The target is a phage tail assembly protein from an unclassified Shewanella.

Target sequence: MSKNTVITLVNPIKRGDTEIKEITLTKPTAGHLRGLKTANVVELDFDSHKKLVPRLTDLTEAEFLSLDVEDVLTIQTEVAGFFVASKLSQLA

Starting nanobody (VHH), numbered sequentially along the chain: QVQLVESGGGLVQPGGSLRLSCAASRSMVTFVYVGWYRQAPGKERESVASHFAGSDIKYADSVKGRFTISRDNAKNTVYLQMNSLKPEDTAVYYCTTYDILTKETSWGQGTQVTVSS

A model of the two together, with the target as the first chain:
Amino acid sequence: MSKNTVITLVNPIKRGDTEIKEITLTKPTAGHLRGLKTANVVELDFDSHKKLVPRLTDLTEAEFLSLDVEDVLTIQTEVAGFFVASKLSQLA
Amino acid sequence: QVQLVESGGGLVQPGGSLRLSCAASRSMVTFVYVGWYRQAPGKERESVASHFAGSDIKYADSVKGRFTISRDNAKNTVYLQMNSLKPEDTAVYYCTTYDILTKETSWGQGTQVTVSS
């Protein structure tokens, strides 16, 4: 069972009559990366994250594009963090 | 380069508690890693607690169950709650971060913790 990351939005977005206040982020697998370059994900390339985040959450691309930029950056950072965890364990 | 300022250290008796704070000079949103290290006199610096992206938290075996790392991005602050302190915990404690956006590792100046009867 993989651990899901829950991200609380600073600025909730609308989904019909409800609000999205939290994003549940699934740990990426190789299948999620189809058509993407890992280097671009680590460098926070927006187009790469625009394609990747809808594969890791229940957000549509349109919903992702409607997020406040601070919340986008939070999500991008959490996503990129999955790819650098082993490098970070080497901090002196 | 971000500035990190630790506070909350001091002298405490065995069994006591302290809460260390580490204030960052800017937003921590892109900090994929925040952590605490310590260095006792004559010893090598060692990792105490690490908070990675995805809420992946790790502790040194010697502090598990006694220390808790947390972060509050709204306050640009990282915390280390230290309970059940022992003389062996005496050290200078350093806050450290890694910013995925800038690729920079940063360290604070350290705060002294002394556990003595």
């Amino acid at each position: 069972m993989s651990k899901n990351t829950v991200i609380t939005l600073v600025n909730p977005i609308k989904r019909g009559d409800t609000e999205i206040k939290e994003i549940t982020l699934t740990k990426p697998t190789a299948g999620h990366l189809r058509g993407l370059k890992t280097a671009n994900v680590v460098e926070l390339d927006f187009d790469s994250h625009k394609k990747l985040v809808p594969r890791l959450t229940d957000l549509t691309e349109a919903e992702f594009l409607s997020l406040d930029v601070e919340d986008v950056l939070t999500i991008q950072t959490e996503v990129a963090g999955f790819f650098v965890a082993s490098k970070l364990s080497q901090l002196a | 380069q971000v500035q990190l300022v630790e506070s909350g250290g001091g002298l405490v008796q065995p069994g006591g508690s302290l809460r260390l704070s580490c204030a960052a000079s800017r937003s921590m949103v892109t900090f994929v890693y925040v952590g605490w290290y310590r260095q006792a006199p004559g010893k090598e610096r060692e990792s105490v607690a690490s908070h990675f992206a995805g809420s992946d938290i790790k502790y040194a075996d010697s502090v598990k169950g006694r220390f808790t790392i947390s972060r509050d991005n709204a306050k640009n602050t990282v915390y280390l709650q230290m309970n059940s302190l022992k003389p062996e915990d005496t050290a200078v404690y350093y806050c450290t971060t890694y910013d995925i956006l800038t690729k920079e590792t940063s360290w604070g100046q350290g705060t002294q913790v002394t556990v003595s009867s």

All structures and outcomes here are computed predictions, and none has been tested by experiment.

## Variant 1: G54Q

With G54Q in CDR2, the nanobody is predicted to bind better. Binder Gly54 offers only backbone hydrogen bonds, to target Lys3 and Glu78. Glutamine keeps the Glu78 bond, adds one to that residue's backbone, and rests against target Thr5 and Phe82. This added reach probably outweighs losing the Lys3 bond and the contact between binder Ala53 and target Gly81. The variant becomes the incumbent, the best design so far.

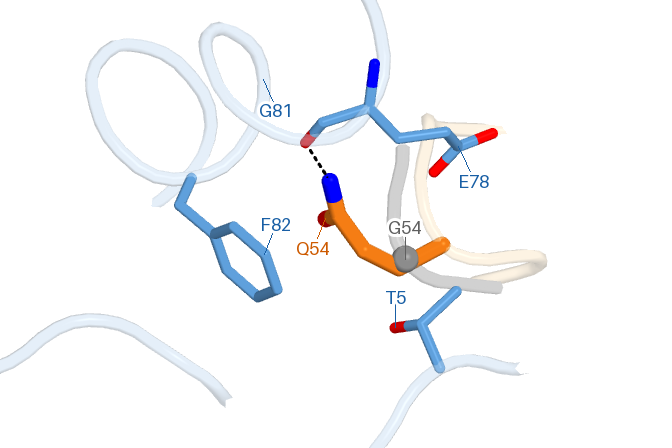
G54Q with target Thr5, Glu78, Gly81 and Phe82; close-ups show the old side chain in gray, the new in orange and target residues in blue. These views use one predicted model apiece and draw its polar contacts as dashes; the description keeps to bonds found in a majority of the models.

## Variant 2: V29A and K58T

Combining V29A in CDR1 with K58T in CDR2 gives a far poorer predicted binder. In the incumbent, Val29 lies against target Leu73 and Thr74, while binder Lys58 has no consistent partner. The variant cannot be placed reliably on the target, so its contacts offer no explanation, and neither mutation can be singled out.

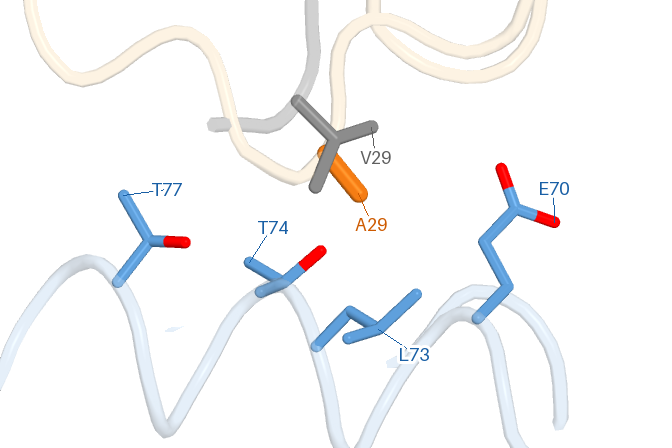
V29A with target Glu70, Leu73, Thr74 and Thr77.

## Variant 3: Y33E and F52L

Y33E in CDR1 and F52L in CDR2 together are far superior by the score. Binder Tyr33 makes no lasting contact in the incumbent, whereas glutamate hydrogen-bonds to target Ser86 and the backbone of Lys87 and Leu88, and packs against Ser86 and Leu88. A carboxylate suits such a site because it can accept bonds from both a hydroxyl and backbone amides. Binder Phe52 leans on target Leu88, while the smaller leucine only brushes target Val84, Ala85 and Ser86.

The nanobody also shifts. Its Val29 and Val32 engage target Thr77, and its Tyr37 bonds to the backbone of target Leu88, although its Gln54 loses target Phe82 and the Glu78 backbone. The glutamate's bonds are a plausible source of the gain, but this pair does not separate the contributions. Both mutations join G54Q in the incumbent.

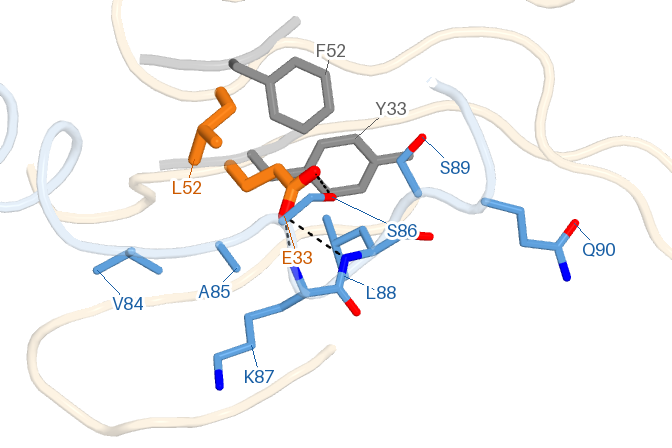
Y33E and F52L with the target stretch from Val84 to Gln90.

## Variant 4: T30D and E33L

The CDR1 pair T30D and E33L is predicted to bind far worse than the incumbent. Binder Thr30 only grazes target Leu73 and Thr77, but binder Glu33 holds the target from Ser86 to Leu88 through hydrogen bonds that a leucine side chain cannot make. Their loss is a likely cause, though no dependable complex emerges and the aspartate may also contribute.

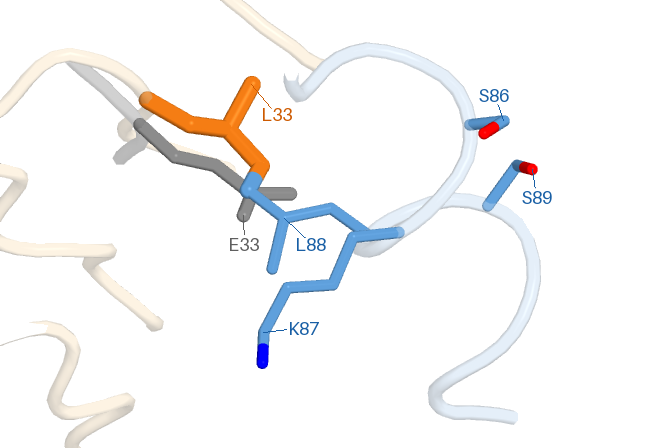
E33L with target Ser86, Lys87, Leu88 and Ser89.

## Variant 5: V29K

V29K makes a poorer predicted binder. The backbone bond to target Thr77 survives, but lysine leaves the valine's place on target Leu73 and Thr74 to lie against Glu70. Binder Gln54 also loses a bond to the backbone of target Val6. A long, charged side chain seems a poor exchange for compact packing on this helix, even with an acidic neighbor available.

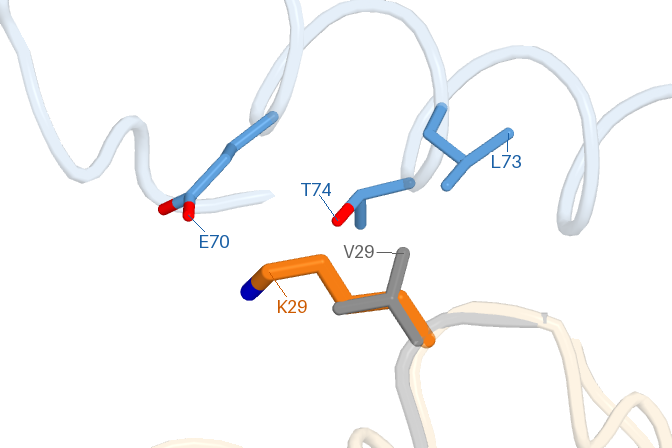
V29K with target Glu70, Leu73 and Thr74.

## Variant 6: V29A

On its own, V29A is predicted to bind about as well as the incumbent, which stays in place. Alanine preserves the valine's contacts with target Leu73, Thr74 and Thr77. Binder Ser27 gains a hydrogen bond to target Glu70, while binder Tyr37 loses its packing on target Leu88 and binder Gln54 its bond to target Val6. A small nonpolar residue appears sufficient here. That points toward K58T or the combination in variant 2, although the background there differs.

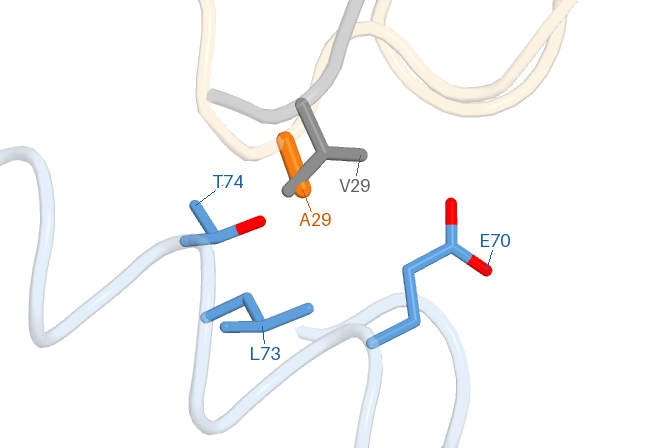
V29A with target Glu70, Leu73 and Thr74.

## Variant 7: G35S

G35S in CDR1 is about level with the incumbent by the score. Glycine scarcely reaches target Leu88, and serine settles against it with no other change in contacts. There seems to be room for a small side chain but little reward for setting a polar one beside leucine. The mutation is not kept.

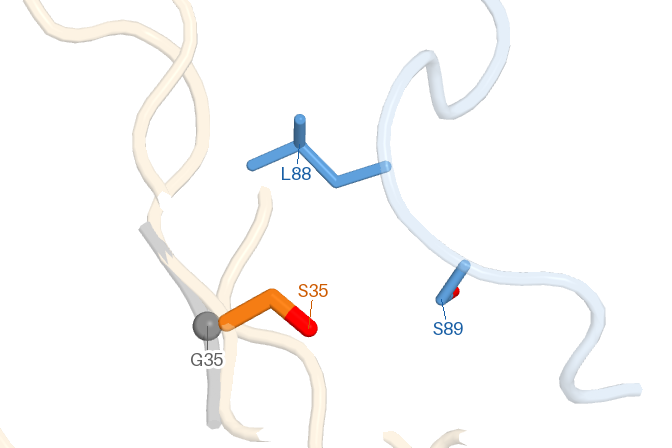
G35S with target Leu88 and Ser89.

## Variant 8: G35W

At the same position, G35W is inferior by the score. Tryptophan covers target Leu88 and Ser89, and the nanobody moves. Binder Tyr37 transfers its packing from target Leu88 to Leu91, which binder Ser47 releases. Binder Glu33 gains packing on target Lys87, and binder Gln54 trades the backbone of target Val6 for that of Glu78. Since serine is tolerated, the likely problem is bulk that displaces the surrounding interface.

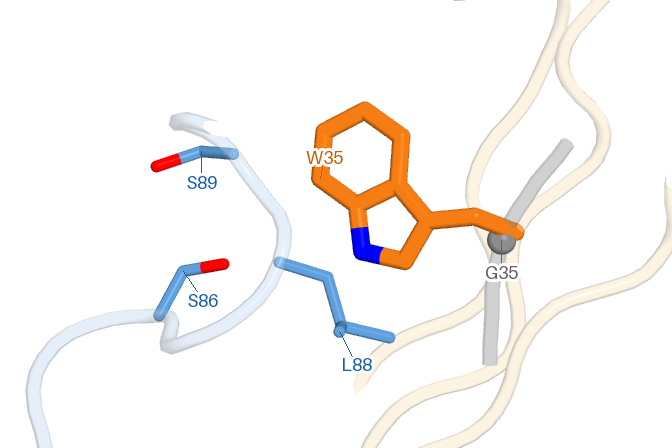
G35W with target Ser86, Leu88 and Ser89.

## Variant 9: E33P

E33P yields a far poorer predicted binder. Proline cannot reproduce the glutamate's hydrogen bonds to target Ser86 and the backbone of Lys87 and Leu88, and the variant has no trustworthy placement on the target. The lost bonds may be responsible, but proline also restricts the binder's backbone and could distort CDR1.

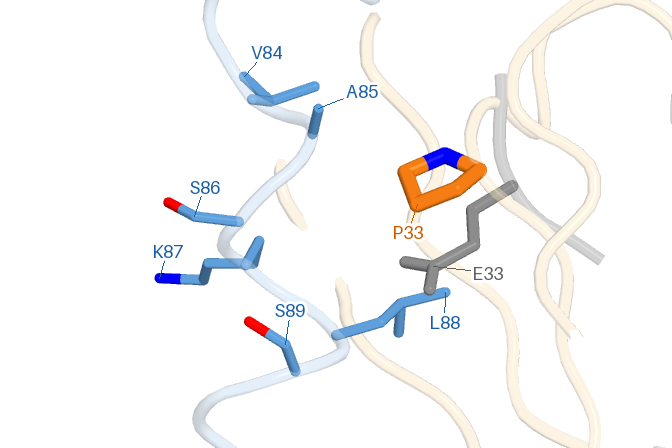
E33P with the target stretch from Val84 to Ser89.

## Variant 10: A53S and Q54E

With A53S and Q54E in CDR2, the design is predicted to bind worse. Binder Ala53 skims target Glu78 and Gly81, and serine forms a hydrogen bond to Glu78. Binder Glu54 retains the contact with target Thr5 and its own backbone bond to Glu78, but drops the bond to target Val6 and presses against Glu78. Bringing acidic side chains together may cost more than the serine's bond returns, though neither mutation is tested alone.

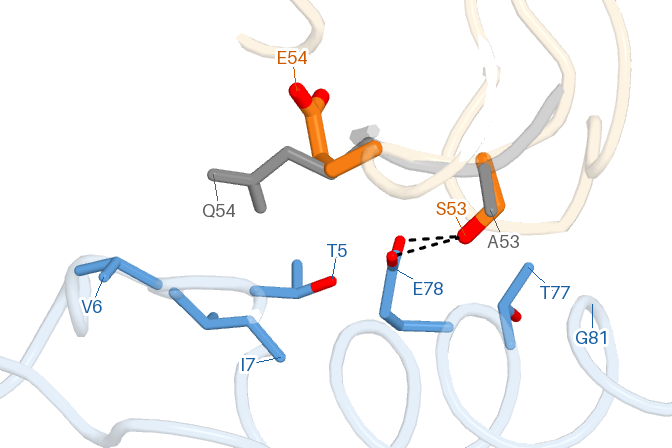
A53S and Q54E with target Thr5, Val6, Ile7, Thr77, Glu78 and Gly81.

## Variant 11: T30F and L52I

T30F with L52I is inferior to the incumbent by the score. Both original residues touch the target only lightly. Phenylalanine now packs against target Leu44 and Leu73, and isoleucine against target Ser86. Binder Ala53 gains contact with target Glu78, while binder Gln54 loses its bond to target Val6. The mostly fuller packing does not explain the decline.

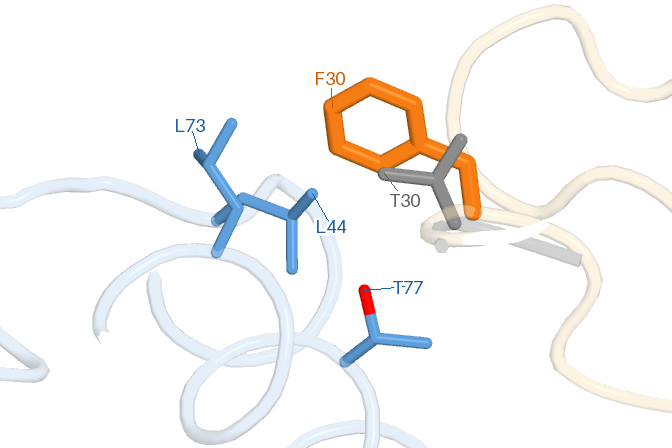
T30F with target Leu44, Leu73 and Thr77.

## Variant 12: T30Y

The single mutation T30Y is predicted to bind worse. Like phenylalanine, tyrosine reaches target Leu44 and Leu73, where threonine only skirts Leu73 and Thr77. Binder Ser55 and Ile100 pick up target Thr5 and Ala80 respectively, but binder Val29 loses target Thr74. Both variants with a ring at binder position 30 fall behind, suggesting that it fits awkwardly despite the nearby leucines.

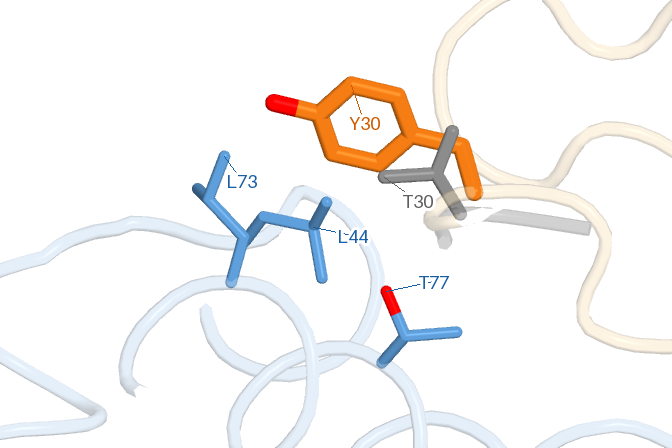
T30Y with target Leu44, Leu73 and Thr77.

## Variant 13: V29K and Q54E

Pairing V29K with Q54E produces a poorer predicted binder. Lysine again gives up target Leu73 and Thr74, this time forming a salt bridge with Glu70. Binder Glu54 lacks the glutamine's bond to target Val6 and puts its negative charge close to target Glu78. Lost packing and repulsion could both contribute, and the salt bridge does not rescue the pair.

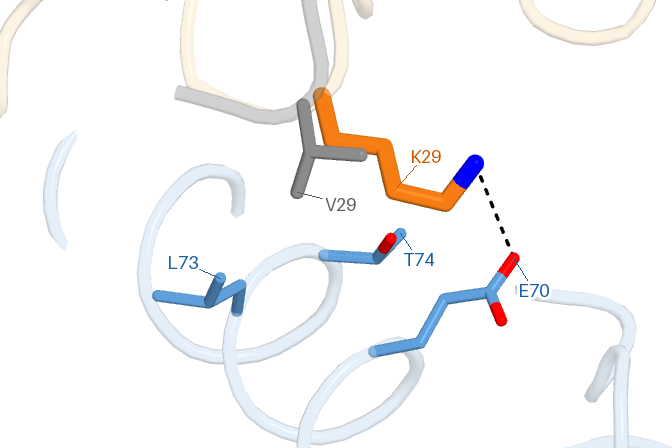
V29K with target Glu70, Leu73 and Thr74.

## Variant 14: K58N

K58N in CDR2 is a better predicted binder. The incumbent's Lys58 lies on Leu91 and Ala92 at the target's C-terminus, whereas asparagine makes only glancing contact with target Ser89. Binder Tyr37 now packs against target Leu91 and hydrogen-bonds to the backbone of Leu91 and Ala92. Binder Val29, Tyr37 and Ser47 lose packing on target Thr74, Leu88 and Leu91 respectively.

The benefit may be indirect, with the shorter side chain letting the target's tail settle against the framework tyrosine. K58N is carried forward with G54Q, Y33E and F52L.

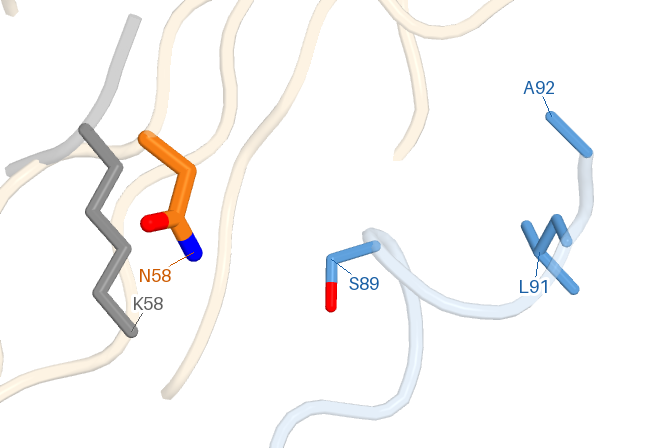
K58N with target Ser89, Leu91 and Ala92.

## Variant 15: T30I and V34P

T30I and V34P, both in CDR1, are together far inferior by the score. In the incumbent, Thr30 sits against target Leu73 and binder Val34 hardly meets target Leu88. The variant's position on the target is too uncertain to read contacts from. Proline might disturb the backbone beside binder Glu33, but its effect cannot be separated from the isoleucine's.

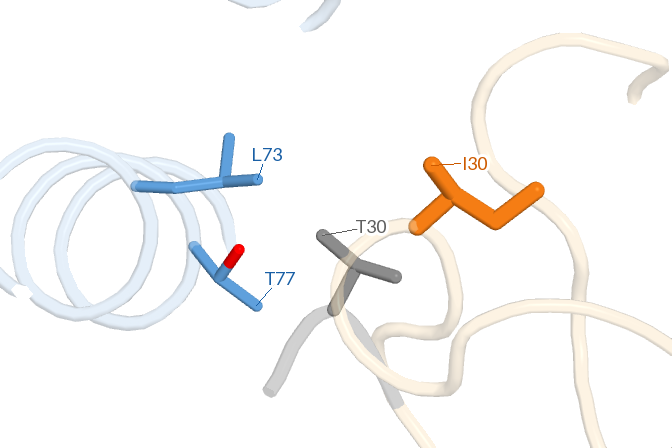
T30I with target Leu73 and Thr77.

## Variant 16: E33L

Made alone, E33L is predicted to bind far worse. The glutamate's hydrogen bonds to target Ser86, Lys87 and Leu88 vanish, leaving only a faint contact with Leu88. Binder Tyr37 loses its bonds to target Leu88 and Ala92, and binder Leu52 leaves target Val84. Renewed contacts from binder Val29 to target Thr74 and binder Gln54 to target Glu78 do not compensate. Leucine is roughly glutamate's size, so polar bonding appears to be what this position needs.

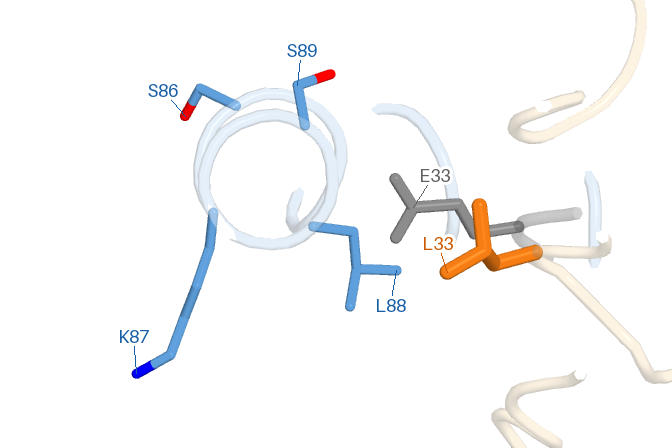
E33L with target Ser86, Lys87, Leu88 and Ser89.

## Variant 17: L52G

L52G leaves the nanobody a poorer predicted binder. In this incumbent the leucine rests on target Val84 and Ser86, and glycine keeps neither contact. Binder Ala53 and Gln54 gain contacts with target Gly81, Thr5 and Glu78, but binder Tyr37 loses its bonds to target Leu91 and Ala92 and its packing on Ala92. The leucine probably supplies local packing and helps keep the tail aligned with the framework.

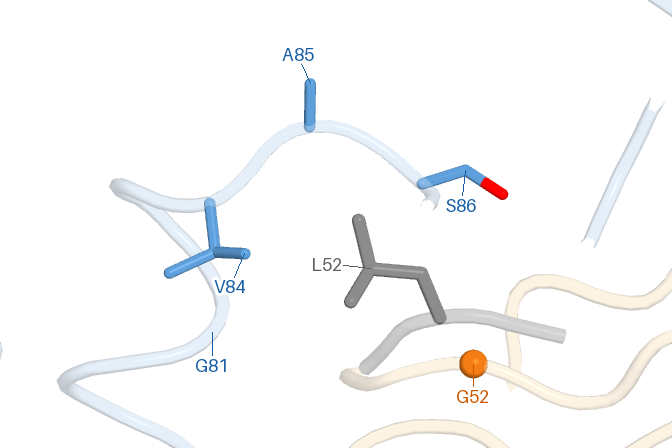
L52G with target Gly81, Val84, Ala85 and Ser86.

## Variant 18: T97S and I100L

The CDR3 mutations T97S and I100L leave predicted binding about unchanged. Serine, like threonine, only just reaches target Leu88. Leucine keeps the isoleucine's contact with target Leu44 and exchanges Thr77 for Val84. These conservative changes seem to preserve the local chemistry, and neither is adopted.

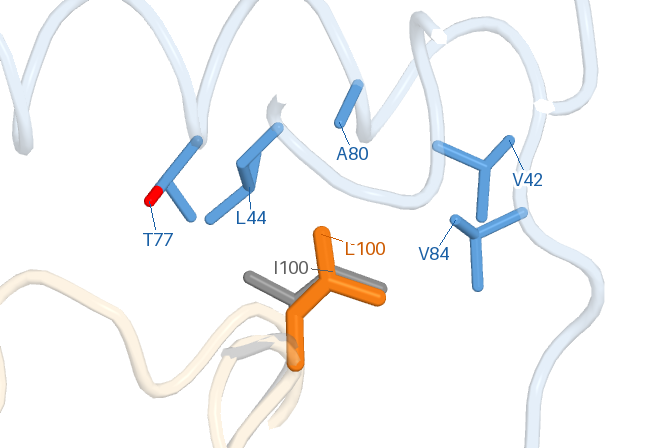
I100L with target Val42, Leu44, Thr77, Ala80 and Val84.

## The final design and what the target favors

The best design overall is variant 14, carrying Y33E, F52L, G54Q and K58N. It is predicted to bind far better than the starting nanobody, and its interface is modelled with confidence.

Final sequence: QVQLVESGGGLVQPGGSLRLSCAASRSMVTFVEVGWYRQAPGKERESVASHLAQSDINYADSVKGRFTISRDNAKNTVYLQMNSLKPEDTAVYYCTTYDILTKETSWGQGTQVTVSS

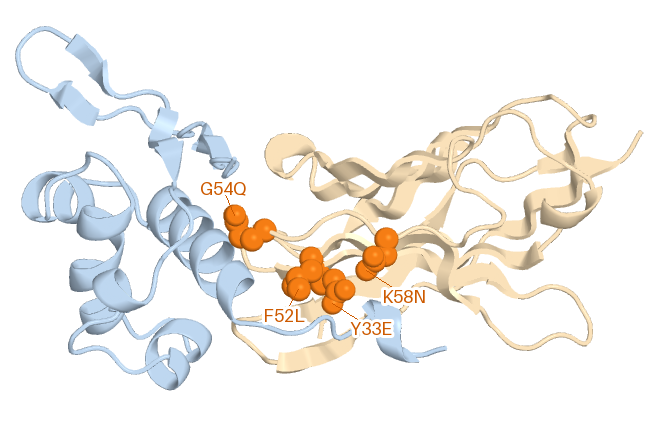
The whole final complex, with the target in pale blue, the binder in pale orange and side chains that differ from the start as orange spheres.

The predictions most clearly favor glutamate at binder position 33, bonding to target Ser86 and the backbone of Lys87 and Leu88. Nearby, binder Thr96 and Tyr98 pack against target Leu88, while binder Tyr37 and Trp107 hold the target's tail. Asparagine is preferred to lysine at binder position 58, apparently because it leaves room for that tail.

In the binder's CDR2, the predictions favor neutral glutamine at 54, which bonds to target Thr5 and Glu78, and leucine at 52, against target Val84 and Ser86. Along the target helix bearing Leu73 and Thr77, they favor compact binder residues: valine or alanine at 29 and threonine at 30. Binder Val32, Ile100 and Leu101 add nonpolar contacts around target Thr77 and Leu44, and binder Lys103 bonds to the backbone of target Val42, though none of these is tested alone.

The binder changes that the predictions disfavor are leucine or proline at 33, lysine at 29, large rings at 30 or 35, and glycine at 52. Glutamate at 54 and proline at 34 are also suspect, on evidence from paired mutations only. Extra contacts are a poor guide by themselves, and the favored design is one that keeps its hydrogen bonds along the target's C-terminal segment without crowding it.